Reading a minibinder's interface with a VOC family protein

A lone phenylalanine sits on a loop in this site, with a glycine-rich strand on one side and a helix close by. The target is a VOC family protein from Actinomycetes, possibly just one domain of it, and the binder is a 66-residue minibinder with two helices.

The target sequence: MTVERINHVVLWVSDVNRSADFYCSVLGLSVIERHGDEKAFLRSPVSPNHHDLGLFRAARAEGAVPGAPGMYHTAWQCDALTDLVGIRERLIAADAFLGGTDHGATKSLYAKDPDGLEFEVMWLTPKETWVEGRQPLGPLDLEGELRRADNGCGDGAR

The starting binder: SEIERIKRLLAELHEKWERARQRLLDLQLSGKTNTPEYREAKREYEEAMREEQRAWKEYLRLKQAQ

This is the structural model for those sequences.
């Protein structure tokens, strides 16, 4: 008896409509249900779930504090490496982008939402390309990764 | 070129941000959050973050002009 996967996340946010607009803009989610200014439910257009993200209005205006007990960040997976290009541009335009990291098995963008809650947008390289025991950490060269994928020298991005 | 200059600047700013972030995290994990050292580290972290964000916006504008 076990769970299959994480189904959705719910965040306390200071302004539900602002956060809904943000996540729709940078991640391409859609609002599927809204309860005034108190709650919103969002879904990726390719998700089989009823909703992937809930946004509930917080009772207090506290923002995220690095290092305190709580949720560190969420991670959102893209199907293709090329999806990260457009997402990075939208994150930069929103003053939300914190940089990209090449973890080897994952190519990751890091960002903060309007309340300072950190999140990651990533692409998972094909499992056959993973190197066991490897823990590389370096800046993400997204253009270089795309060029390597086109030449067949790197990971199998589409 | 202007793009190569901004790319070198971004690499430098990201290293500065990473060092500031790590210093801030170390102080938090050691419980030294009620200290002048922590407040200085927090200010440096926030300044490094804003500096890098402005540079990313410049990079995007230059890329869009190509």
């Amino acid at each position: 008896m076990t769970v299959e996967r994480i189904n959705h996340v719910v965040l306390w946010v200071s302004d539900v409509n602002r956060s809904a607009d943000f996540y729709c803009s940078v991640l391409g989610l859609s609002v599927i249900e809204r309860h005034g200014d108190e709650k919103a439910f969002l879904r990726s257009p390719v998700s089989p779930n009823h909703h992937d993200l809930g946004l509930f209005r917080a009772a207090r205006a506290e923002g995220a504090v690095p290092g305190a007990p709580g949720m560190y960040h969420t991670a959102w997976q893209c199907d293709a490496l090329t999806d990260l290009v457009g997402i990075r541009e939208r994150l930069i335009a929103a003053d939300a982008f914190l940089g990209g990291t090449d973890h080897g098995a994952t190519k990751s963008l890091y960002a903060k939402d309007p309340d300072g809650l950190e999140f990651e947008v990533m692409w998972l390289t094909p499992k056959e390309t993973w190197v066991e025991g490897r823990q590389p950490l370096g800046p993400l060269d997204l253009e270089g990764e795309l060029r390597r994928a086109d030449n067949g020298c790197g990971d199998g991005a589409r | 070129s202007e793009i190569e200059r901004i790319k070198r600047l971004l690499a430098e700013l990201h290293e500065k941000w990473e060092r500031a972030r790590q210093r801030l995290l170390d102080l938090q994990l050691s419980g030294k959050t009620n200290t002048p050292e922590y407040r200085e580290a927090k200010r440096e972290y926030e300044e490094a973050m804003r500096e890098e964000q402005r540079a990313w916006k410049e990079y995007l504008r230059l890329k869009q002009a190509q």

Every structure and binding verdict here is a prediction drawn from a modeled interface, and none is measured. Each candidate is built from and compared with the parent sequence, meaning the best design up to that point.

Candidate 1. After L60F, on the binder's second helix, the binder is predicted to bind more loosely. Neither the starting design nor this aromatic variant settles into a reliable position on the target, so there are no contacts to explain why.

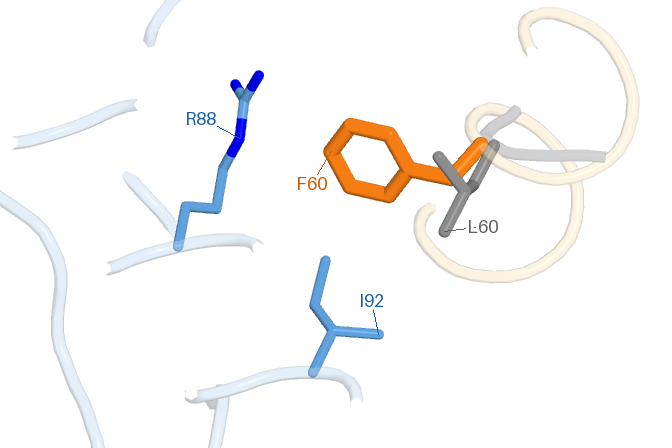
An overlay of L60F near target R88 and I92, with the old side chain gray, the new one orange and target residues blue. Dashes in these pictures mark polar contacts in a single prediction; the text follows the consensus of the predictions, so the two can differ.

Candidate 2. R21I, on the first helix, is predicted to reduce affinity relative to the parent sequence. A long, positive side chain becomes a branched hydrocarbon, but the placement is uncertain with either one, leaving the cause open.

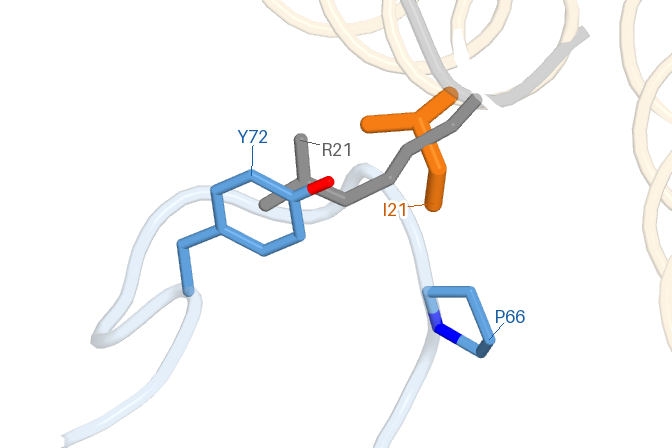
An overlay of R21I near target P66 and Y72.

Candidate 3. With Q28Y on the first helix and M49Y and W56Y on the second, the complex is expected to form less readily. The three tyrosines bring no dependable docking, and their individual effects can't be separated.

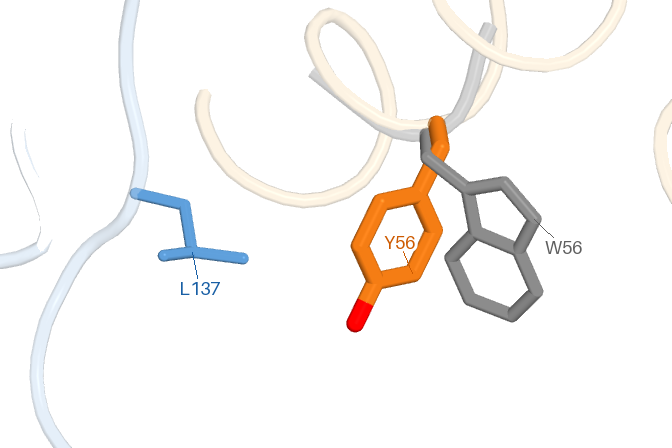
An overlay of W56Y near target L137.

Candidate 4. R21H, K57N and L60A together: a worse binder, by prediction. These changes shorten side chains on both helices and remove positive charge. There is still no trustworthy interface to inspect.

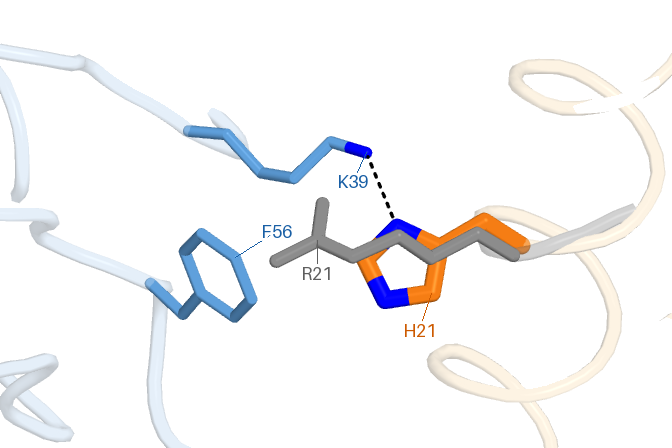
An overlay of R21H near target K39 and F56.

Candidate 5. Let's talk about K7L, L25K and L29M, all on the first helix. Together they help predicted binding, and a credible pose appears. Binder K25 hydrogen-bonds to Y72 on a target loop, M29 grazes target G67, and L7 has no consistent partner. Lysine offers a polar tip that leucine lacks, which may help locate the helix, but credit belongs to the trio. This becomes the parent sequence.

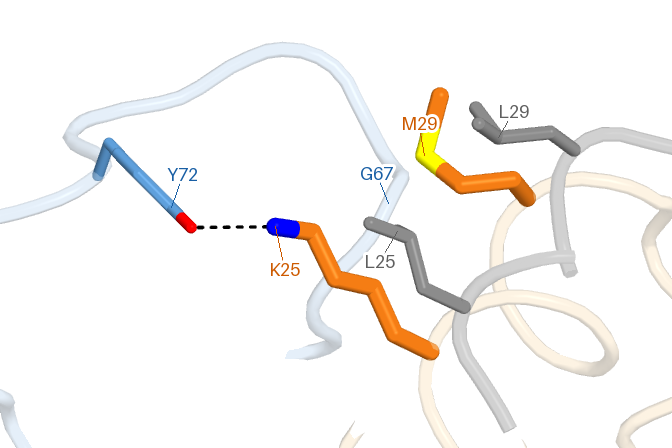
L25K and L29M beside target G67 and Y72.

Candidate 6. After K25I, Q28I and Y45F, the binder is expected to bind far more loosely. In the parent sequence, K25 bonds to target Y72, Q28 rests against target P66, and Y45 has no lasting contact. All three changes remove polar groups, and the pose becomes unreliable. Losing lysine's hydrogen bond is one plausible cause, though nothing isolates it.

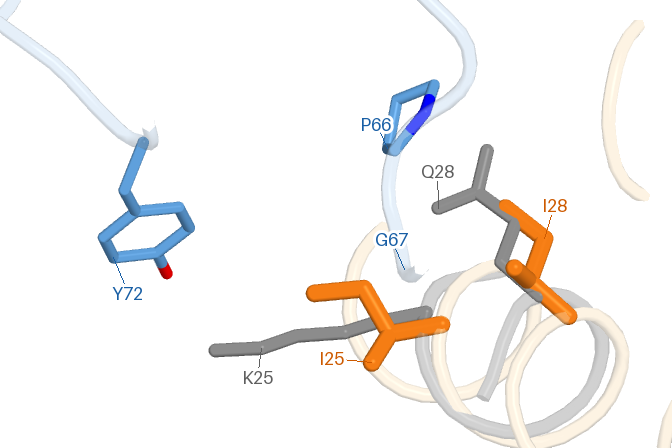
An overlay of Q28I and K25I near target P66, G67 and Y72.

Candidate 7. Y45L, on the second helix, is predicted to reduce affinity sharply. The tyrosine has no regular partner on the target, yet the leucine variant loses its defined placement. Contacts don't explain this; the tyrosine may support the binder's own shape.

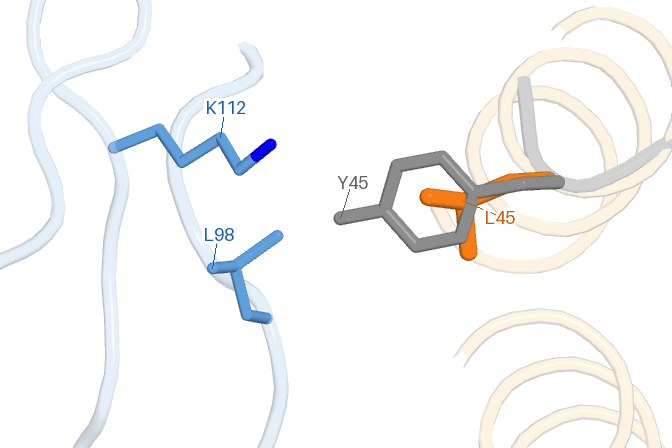
An overlay of Y45L near target L98 and K112.

Candidate 8. With W56L, on the second helix, the modeled complex forms far more readily. Tryptophan lies against target R88, I92 and F97, while leucine keeps only R88, and the binder shifts. Binder Q53 and K57 give up their links to target D95. In exchange, binder W17 hydrogen-bonds to the backbone of target L98 and presses on G99, and binder E18 bonds to target T101. The smaller side chain seems to let the first helix settle against this strand. The change joins the parent sequence.

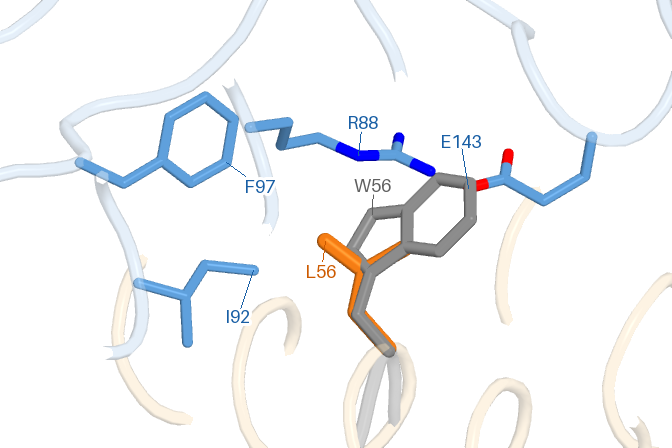
An overlay of W56L near target R88, I92, F97 and E143.

Candidate 9. W17Y, on the first helix: a much worse binder, as computed. Tryptophan covers target L98 and G99 and hydrogen-bonds to the L98 backbone, whereas tyrosine yields no convincing pose. Glycine leaves a strand's surface open to a broad, flat ring. Tyrosine's smaller ring and differently placed donor probably can't supply both the cover and the bond.

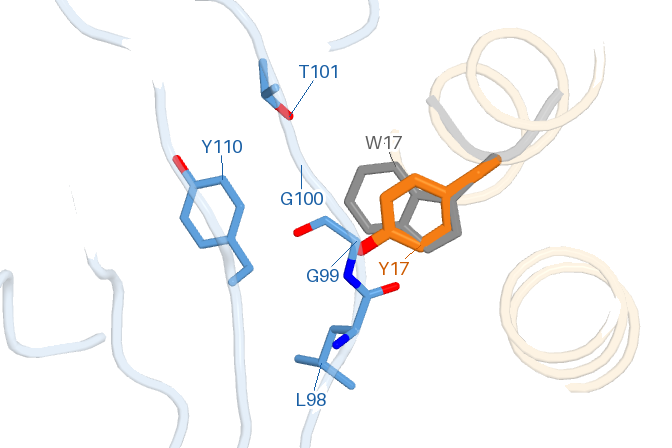
An overlay of W17Y near target L98, G99, G100, T101 and Y110.

Candidate 10. Let's talk about L7R, K57G and L60R. Together they badly hurt predicted binding. Position 7 stays unengaged, G57 loses lysine's light touch on target I92, and R60 gains salt bridges to target D141 and E143. The binder shifts, adding first-helix contacts but losing those of Q28, Q53 and L56 with target P66, F97 and R88. Glycine may also weaken the helix. Whichever change is responsible, the new charge pairs don't compensate.

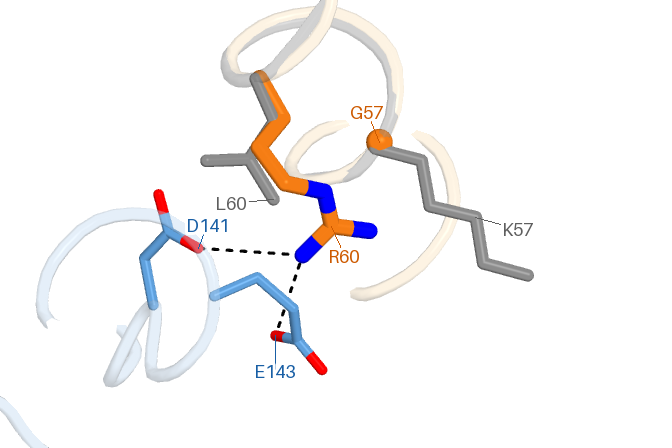
An overlay of L60R and K57G near target D141 and E143.

Candidate 11. After L60Y, the binder is predicted to bind tighter. Leucine makes no sustained contact here, but tyrosine reaches a target helix, leaning on V85 and hydrogen-bonding to R88. Binder H14 and E18 also gain packing against target L140 and G138. A ring with a polar tip appears to suit this mixed surface. Phenylalanine was tried in a design without a settled pose, so it isn't a clean test of the hydroxyl. Y60 is carried forward.

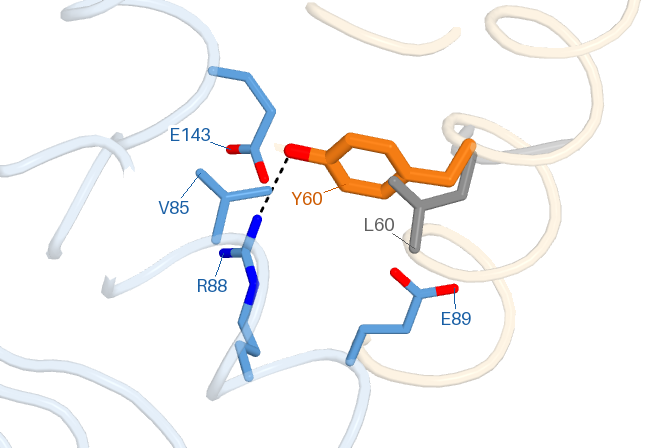
L60Y beside target V85, R88, E89 and E143.

Candidate 12. H14N, on the first helix, is predicted to reduce affinity. Histidine sits against target L140 and hydrogen-bonds to E143. Asparagine instead bonds to the backbone of target G100 and L140 and touches P139, while binder L7, E18 and Q53 lose packing on target R147, G138 and F97. The ring may hold the helix in a position that serves the wider interface better.

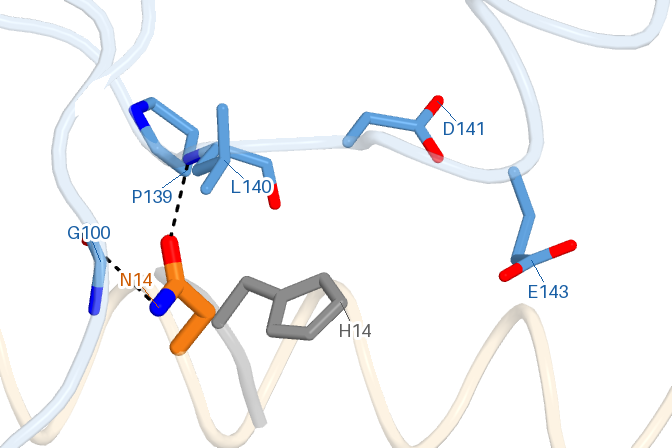
H14N beside target G100, P139, L140, D141 and E143.

Candidate 13. With Q53R, on the second helix, the complex is expected to form about as readily. Both side chains lie against target F97 and bond to its backbone. Arginine trades packing on target I92 for a salt bridge to D95, apparently an even exchange. The parent sequence keeps Q53.

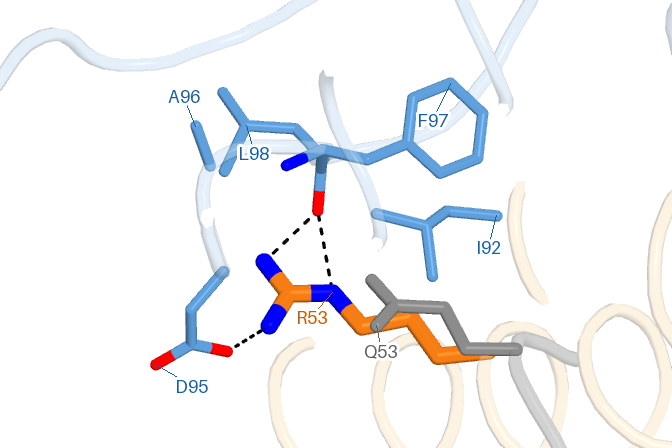
Q53R beside target I92, D95, A96, F97 and L98.

Candidate 14. E52F, on the second helix: a far worse binder in the model. Glutamate only brushes target F97, L98 and G99, and with phenylalanine the docking becomes uncertain. A rigid ring might crowd this stretch, but such faint contacts can't establish that.

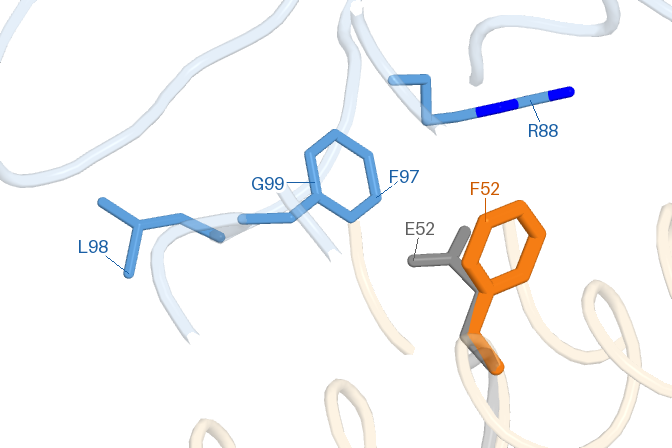
An overlay of E52F near target R88, F97, L98 and G99.

Candidate 15. Let's talk about Q64R, near the binder's C-terminus. It leaves predicted binding about the same. Glutamine has no stable partner, whereas arginine pairs with target E89, and binder H14 loses its packing on target L140. A salt bridge at the edge, competing with water, may be worth little. The change isn't kept.

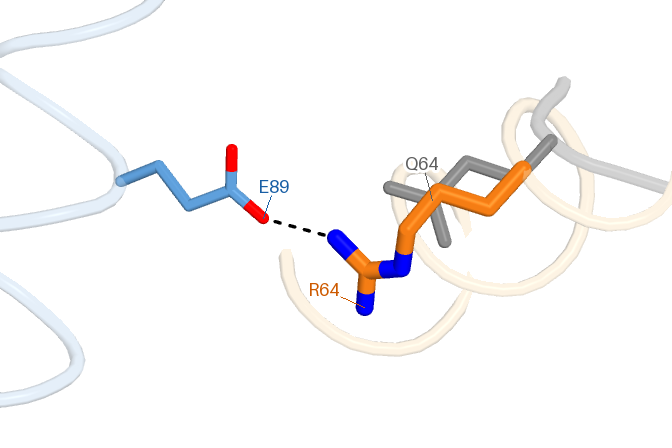
Q64R beside target E89.

Candidate 16. After E4Y, near the N-terminus, the binder is expected to bind far more loosely. Glutamate only skims target R147, yet tyrosine leaves no reliable pose. Lost charge attraction could contribute, though that contact is too slight to explain so large a drop.

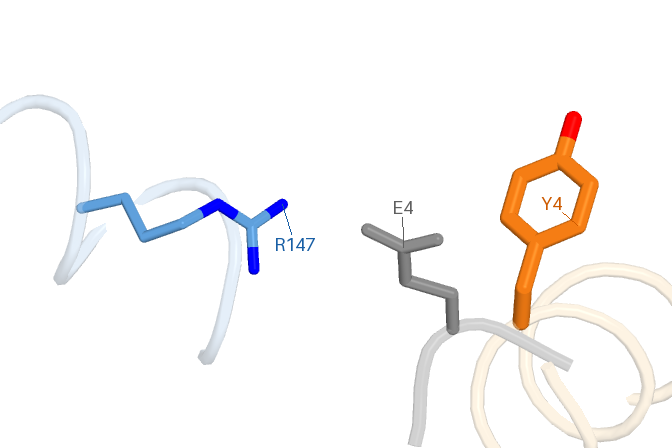
E4Y beside target R147.

Candidate 17. L56V is predicted to reduce affinity greatly. In the current parent sequence, leucine spans target R88 and I92, while the shorter valine reaches only R88. New hydrogen bonds from binder H14 to the target L140 backbone and from binder Y60 to target E143 don't make up for it. Tryptophan thus seems too bulky here, and valine too short or too poor a helix former.

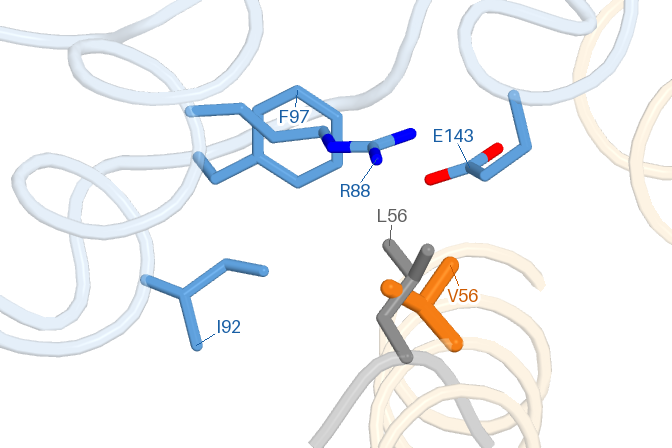
L56V beside target R88, I92, F97 and E143.

The best design overall is candidate 11, which carries K7L, L25K, L29M, W56L and L60Y. It is predicted to bind far better than the start, with a confidently modeled interface.

Its sequence: SEIERILRLLAELHEKWERARQRLKDLQMSGKTNTPEYREAKREYEEAMREEQRALKEYYRLKQAQ

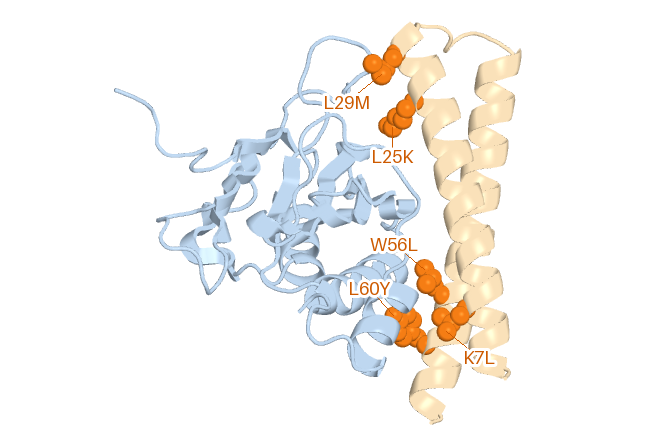
The final complex, with the target pale blue, the binder pale orange and side chains that differ from the start as orange spheres.

So what does this target want? On the binder's first helix, the predictions favor tryptophan at 17, lying over target L98, G99 and G100 with a backbone hydrogen bond, and histidine at 14, meeting target L140 and E143. Binder E18 bonds to target T101, and the positive R21 and K25 both pair with target E118 in the final model. Binder L7 packs against target E143 and R147, though neither it nor K25 was tested alone.

On the second helix, the predictions favor a mid-sized hydrophobic leucine at 56, against target R88 and I92, and tyrosine at 60, reaching target V85 and R88. Position 53 accepts glutamine or arginine, each able to lie on target F97 and bond to its backbone.

The models argue against shrinking binder W17 or H14, putting tryptophan or valine at 56, swapping Y45 for leucine, or replacing E4 or E52 with aromatic rings, however little those last three seem to touch the target. Extra salt bridges bring no predicted gain in these candidates; side chains that fit the surface and keep both helices seated appear to matter more.